The starting design was a 63-residue minibinder, modelled with its first strand paired along a glycine-rich strand of the target and its first helix resting on the neighbouring surface. The target was a DUF2147 domain-containing protein from Hyphomicrobiales.

Target sequence: MFRTAFLVAAISLAALPAFAEDVNTIEGQYTGSGEGDLTLDLTHIEDDRYSISINTVVPIEEEFMGCAGGIDGEVLLDKKGGNFFVENEMYDPEDDSPLNQRYCEIGLIFDGAGGVTLEERDGCLEYHGASCGFSGTLLHDAAGI

Starting binder: QKPPFYYEFRARFKLEKGREFALANLRKAYEALRPYLTEEQKEEFEDAIESAEEGYNVHLVIQ

Binder residues Tyr6, Glu8, Arg10 and Arg12 made backbone hydrogen bonds along the target's Phe64 to Gly70 stretch, while the helix touched target Asp41, Asn55, Val57, Ile60 and Phe64. All structures and binding effects described here were computed, and none was measured.

With glutamate in place of binder Ala11, predicted binding was much weaker. This strand alanine had rested against target Gly70, and the mutant could not be placed reliably on the target. A methyl group fits close to a neighbouring backbone, where a long, charged side chain probably lacked room. The starting design remained the parent sequence, the best so far and the basis for comparison.

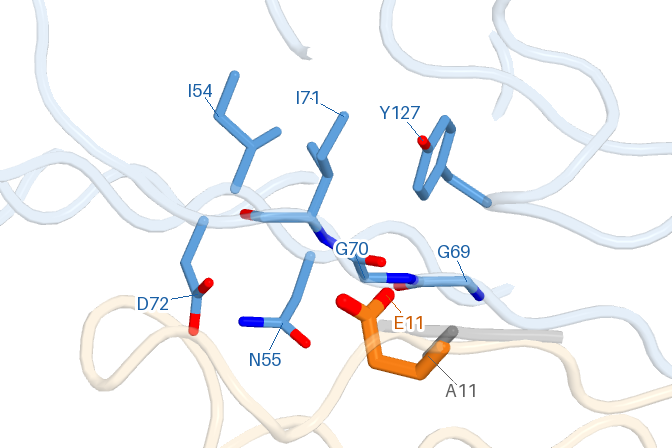
Glutamate (orange) in place of binder Ala11 (gray), overlaid on the parent pose, with target residues including Asn55, Gly70 and Tyr127 in blue. Only one of the repeated predictions is pictured each time, with dashes for its possible hydrogen bonds; the description keeps to bonds found in a majority of the models.

Leucine in place of binder Asn25 was predicted to impair binding and was dropped. The helix asparagine had packed against target Val57, whereas the mutant had no dependable binding mode. Leucine might seem a natural partner for valine, but this site may be partly exposed and better suited to a polar tip.

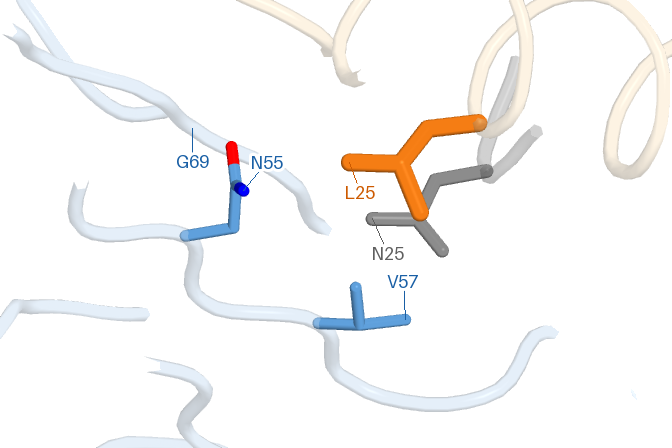
Leucine in place of binder Asn25, with target Asn55, Val57 and Gly69.

The mutant with glutamate in place of binder Lys17 was predicted to bind worse. In the parent sequence, this helix lysine lay against target Asp41. The mutant's position was uncertain, but reversing the charge would bring acidic groups together, so repulsion was a likely cause. Lysine stayed.

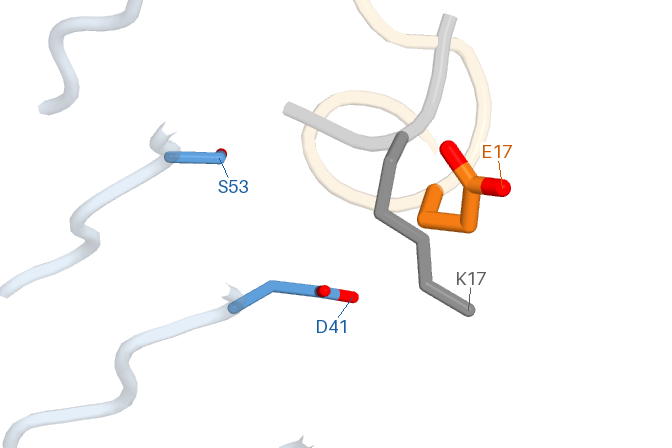
Glutamate in place of binder Lys17, with target Asp41 and Ser53.

Phenylalanine in place of binder Tyr7 made predicted binding far weaker. The strand tyrosine had contacted target Ile60 and Gly66, and no convincing complex emerged without it. Since the change removed only a hydroxyl, that group appeared to matter, although the contacts did not show why.

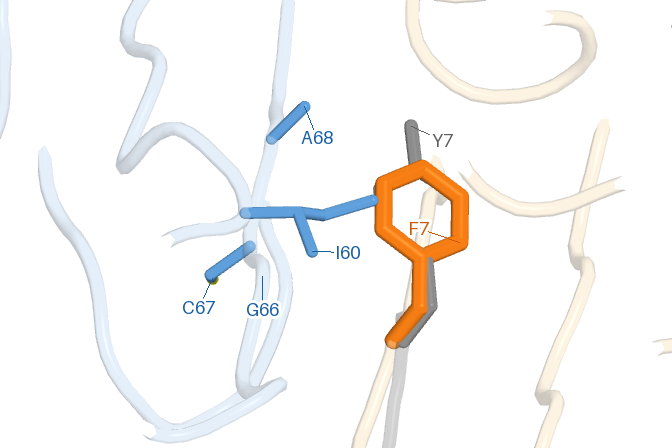
Phenylalanine in place of binder Tyr7, overlaid on the parent pose beside target Ile60, Gly66 and Ala68.

Predicted binding was weaker with aspartate in place of binder Asn57. This loop asparagine had hydrogen-bonded to target Glu89, and the mutant's contacts could not be assigned. Aspartate has nearly the same shape but trades the amide's hydrogen-bond donor for a negative charge, probably a poor match for a glutamate.

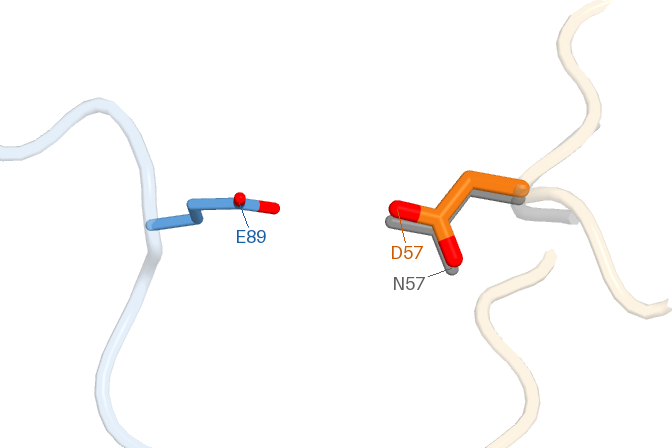
Aspartate in place of binder Asn57, with target Glu89.

Histidine in place of binder Arg10 left predicted binding about the same. The strand arginine had made backbone hydrogen bonds with target Ala68 and His128, bonded to the backbone of Leu125, and lain against Leu125, Glu126 and His128. Histidine paired its backbone with target Ala68 and Gly70 and leaned on Tyr127 and His128. The new contacts seemed to offset those lost, and the parent sequence kept arginine.

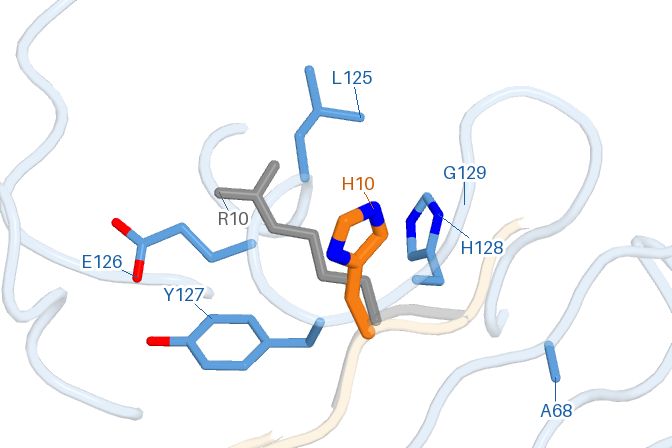
Histidine in place of binder Arg10, with target Ala68 and the loop from Leu125 to Gly129.

Asparagine in place of binder Glu8 was predicted to impair binding severely. Besides pairing with target Gly66 and Ala68, this strand glutamate had touched Gly129 and hydrogen-bonded to the backbone of Ala130. The mutant gave no trustworthy arrangement, perhaps because its shorter, neutral side chain could not reach and hold that target loop.

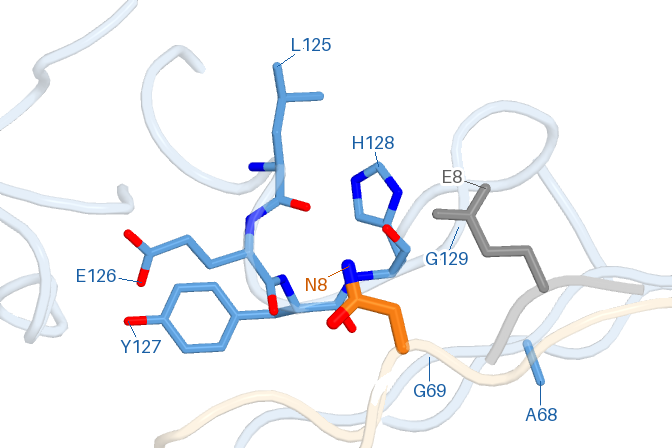
Asparagine in place of binder Glu8, overlaid on the parent pose near target Ala68, His128 and Gly129.

With leucine in place of its Tyr7, the binder was predicted to bind much worse. No well-defined interface replaced the strand tyrosine's packing on target Ile60 and Gly66. Taken with the phenylalanine result, this suggested that hydrophobicity alone was insufficient and that the position favored the complete tyrosine side chain.

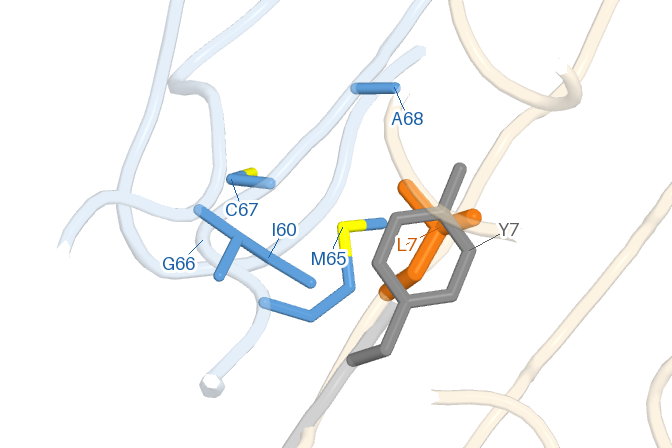
Leucine in place of binder Tyr7, with target Ile60, Met65 and Gly66.

Leucine in place of binder Ala29 gave much weaker predicted binding. The helix alanine had only grazed target Ile60, which might have suggested space to fill, yet the mutant had no settled position. The extra bulk may have crowded the interface or disturbed the binder's own packing. The slight original contact could not distinguish these explanations.

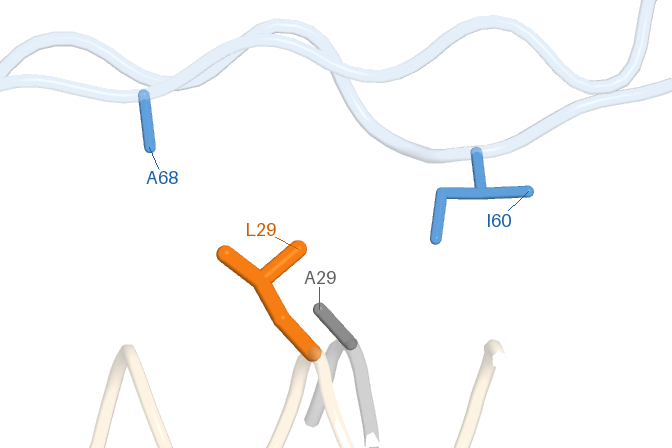
Leucine in place of binder Ala29, overlaid on the parent pose with target Ile60 and Ala68.

A mutant carrying glutamine in place of binder Ala11 was predicted to bind far worse. Where the strand alanine had sat on target Gly70, glutamine yielded no reliable fit. Because glutamine is neutral and about as large as glutamate, size looked a better explanation than charge for both results.

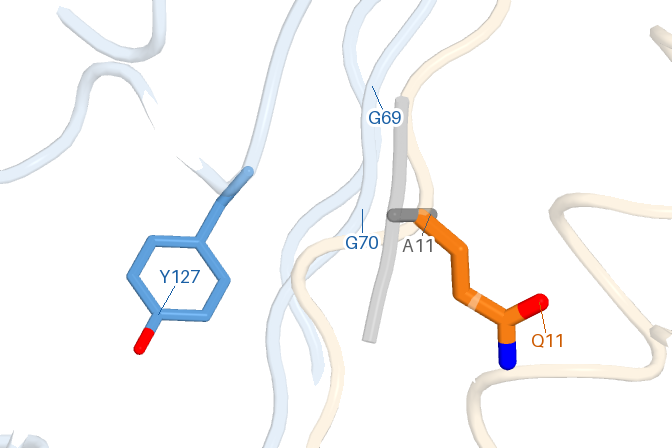
Glutamine in place of binder Ala11, overlaid on the parent pose with target Gly69, Gly70 and Tyr127.

Leucine in place of binder Lys14 weakened predicted binding. This loop residue had hydrogen-bonded to target Asp72 through its backbone, and the mutant's placement was unclear. Leucine could in principle make the same bond, so that contact did not explain the loss. Lysine's positive charge may have helped near the acidic target surface.

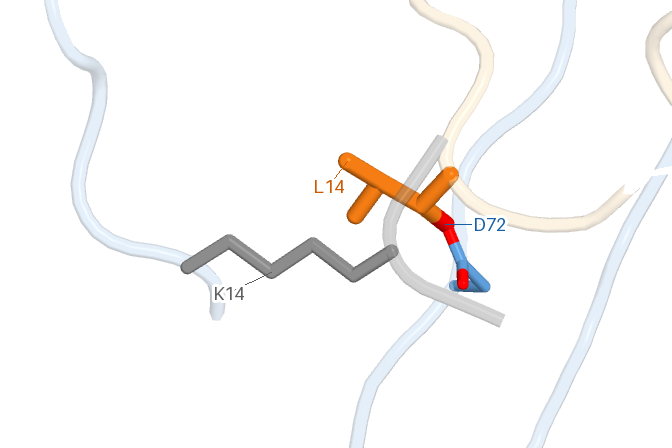
Leucine in place of binder Lys14, with target Asp72.

With glutamate in place of binder Asn25, predicted binding was much stronger. Like asparagine, glutamate packed against target Val57, and binder Phe21, a helical turn away, now touched that valine too. Glutamate's methylene groups may have covered the valine while its polar end stayed in water, a combination leucine could not offer. The modest shift in contacts explained the large gain only in part. This mutant became the parent sequence.

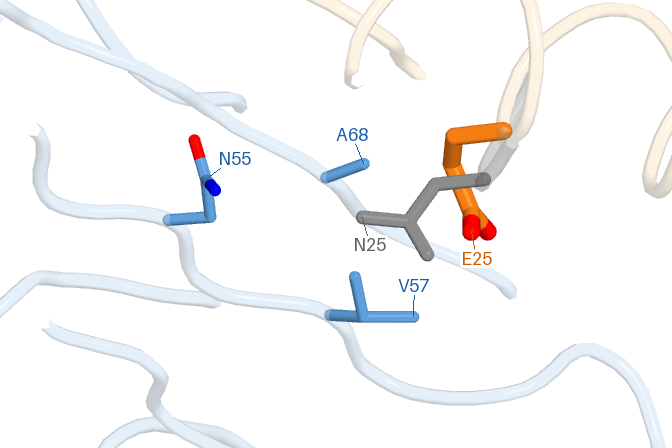
Glutamate in place of binder Asn25, with target Asn55, Val57 and Ala68.

Arginine in place of binder Phe5 was predicted to impair binding greatly and was not kept. The phenylalanine, in the loop leading into the strand, had rested on target Phe64. With arginine the complex was poorly defined, possibly because a charged group was unwelcome in the cluster that binder Pro3 and Tyr36 also formed around that ring.

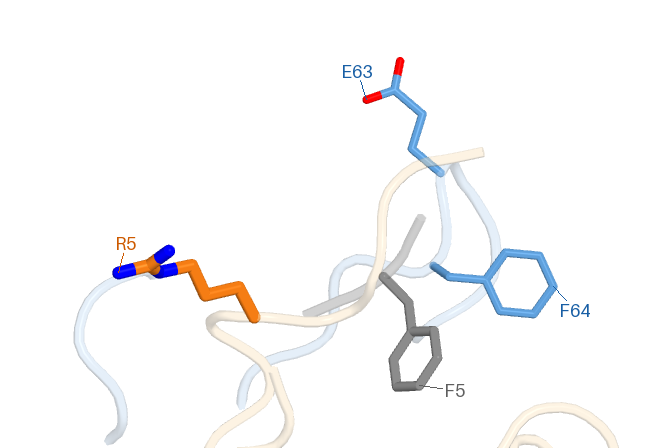
Arginine in place of binder Phe5, overlaid on the parent pose with target Glu63 and Phe64.

Isoleucine in place of binder Phe5 was predicted to improve binding. It only brushed target Phe64, where phenylalanine had packed more fully, but binder Phe9 gained a contact with target Gly69. A smaller side chain that remained nonpolar, unlike arginine, may have let the strand settle more closely. The change joined Glu25 in the parent sequence.

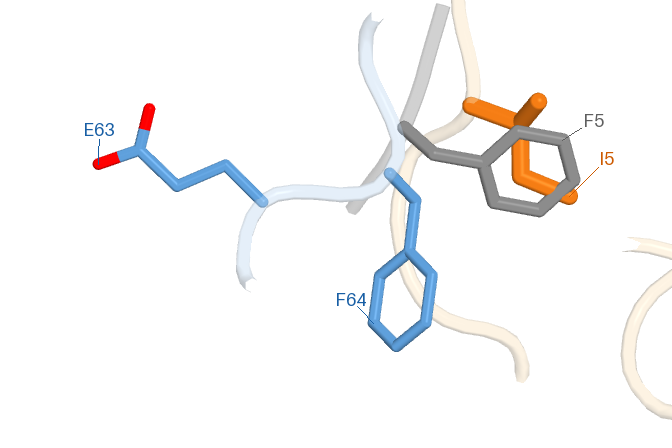
Isoleucine in place of binder Phe5, with target Glu63 and Phe64.

Predicted binding was far weaker with isoleucine in place of binder Glu8. The strand kept its backbone bonds to target Gly66 and Ala68 and its contact with Gly129, but the hydrogen bond to the backbone of Ala130 disappeared. Together with the asparagine mutant, this pointed to a need for a carboxylate long enough to reach the loop. Glutamate was retained.

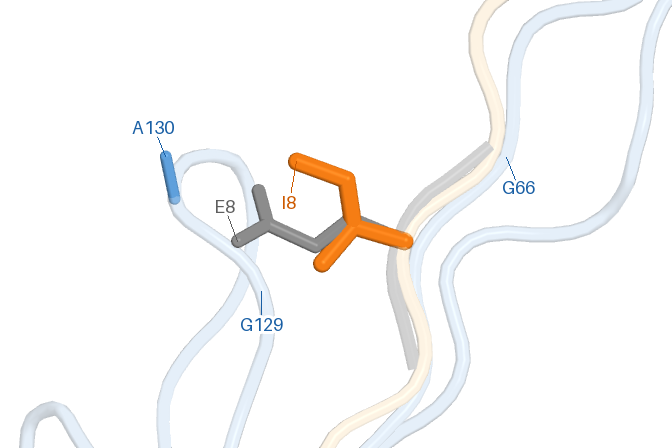
Isoleucine in place of binder Glu8, with target Gly66, Gly129 and Ala130.

The mutant with lysine in place of binder Ala11 was predicted to bind much worse. The close approach to target Gly70 gave way to an uncertain arrangement. Acidic, neutral and basic replacements had now all fared badly at this strand position, supporting the inference that there was little room for a long side chain.

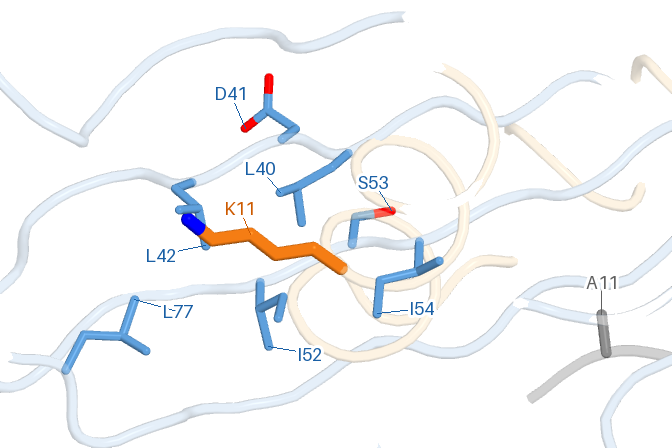
Lysine in place of binder Ala11, overlaid on the parent pose, with target Asp41, Ile52 and Ile54 among the residues drawn.

Asparagine in place of binder Phe9 sharply weakened predicted binding. In the parent sequence, this strand residue covered target Ala68 and Gly69, but the mutant could not be positioned with any certainty. Such small target residues leave a flat patch that a broad ring can cover, and a short amide probably could not.

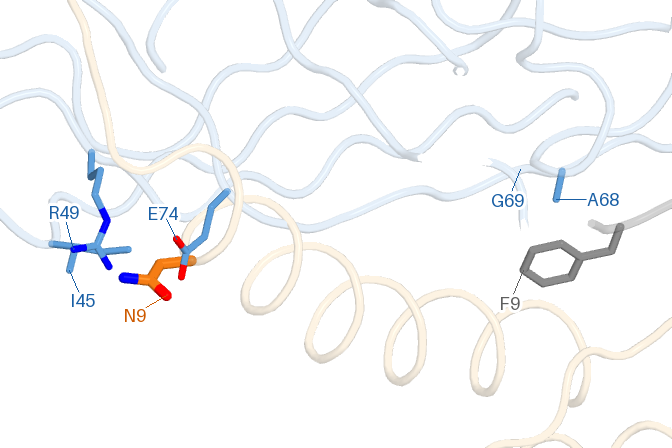
Asparagine in place of binder Phe9, overlaid on the parent pose, with target residues including Ala68 and Gly69.

With glutamine in place of its Phe9, the binder was predicted to bind far worse. No credible interface took over from the ring's contacts with target Ala68 and Gly69. Lengthening the amide was thus no remedy, which suggested a need for nonpolar bulk, either at the interface or within the binder's own fold.

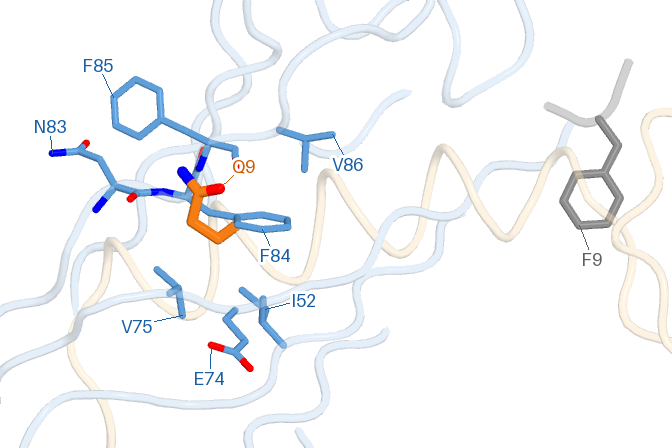
Glutamine in place of binder Phe9, overlaid on the parent pose, with target Glu74, Phe84 and Val86 among the residues drawn.

Proline in place of binder Leu15 was predicted to impair binding heavily. This loop leucine had lain against target Asp72 and hydrogen-bonded to it through the backbone, whereas the mutant's binding mode was unresolved. Proline lacks a backbone amide hydrogen and restricts loop shape, so it probably could not preserve that interaction. Leucine stayed.

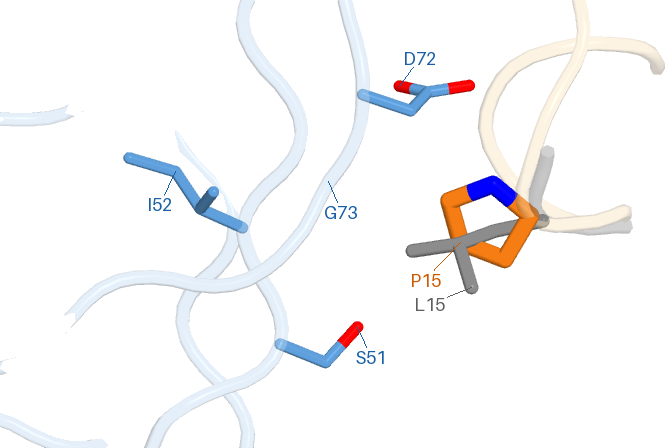
Proline in place of binder Leu15, with target Ser51, Ile52, Asp72 and Gly73.

The best design overall carried glutamate in place of Asn25 and isoleucine in place of Phe5. It was predicted to bind much better than the starting design, with a confidently modelled interface that included salt bridges from binder Arg12 to target Asp72 and from binder Lys17 to target Asp41.

Final binder: QKPPIYYEFRARFKLEKGREFALAELRKAYEALRPYLTEEQKEEFEDAIESAEEGYNVHLVIQ

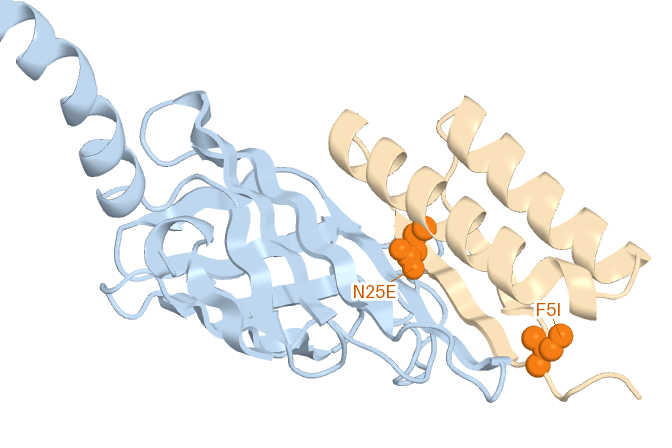
The whole final complex, with the target pale blue, the binder pale orange and the changed side chains, Ile5 and Glu25, as orange spheres.

For this target, the predictions favored a binder strand, positions 6 to 12, paired along target Phe64 to Asp72. That strand did best with tyrosine at 7 against target Ile60, glutamate at 8 reaching the backbone of Ala130, a nonpolar ring at 9 over Ala68 and Gly69, and a small alanine at 11 against Gly70. Binder position 10 accepted either arginine or histidine.

Around the strand, the predictions favored a moderately sized nonpolar residue at binder position 5, a small one at 29, and glutamate at 25 sharing target Val57 with binder Phe21. The target's acidic residues were best met by lysine at 17 for Asp41, a hydrogen-bond donor at 57 for Glu89, and the backbone of the binder's Lys14 and Leu15 for Asp72. They disfavored bulk at 11 or 29, acids at 17 or 57, amides at 8 or 9, isoleucine at 8, leucine at 14 or 25, arginine at 5, proline at 15, and loss of the tyrosine hydroxyl at 7.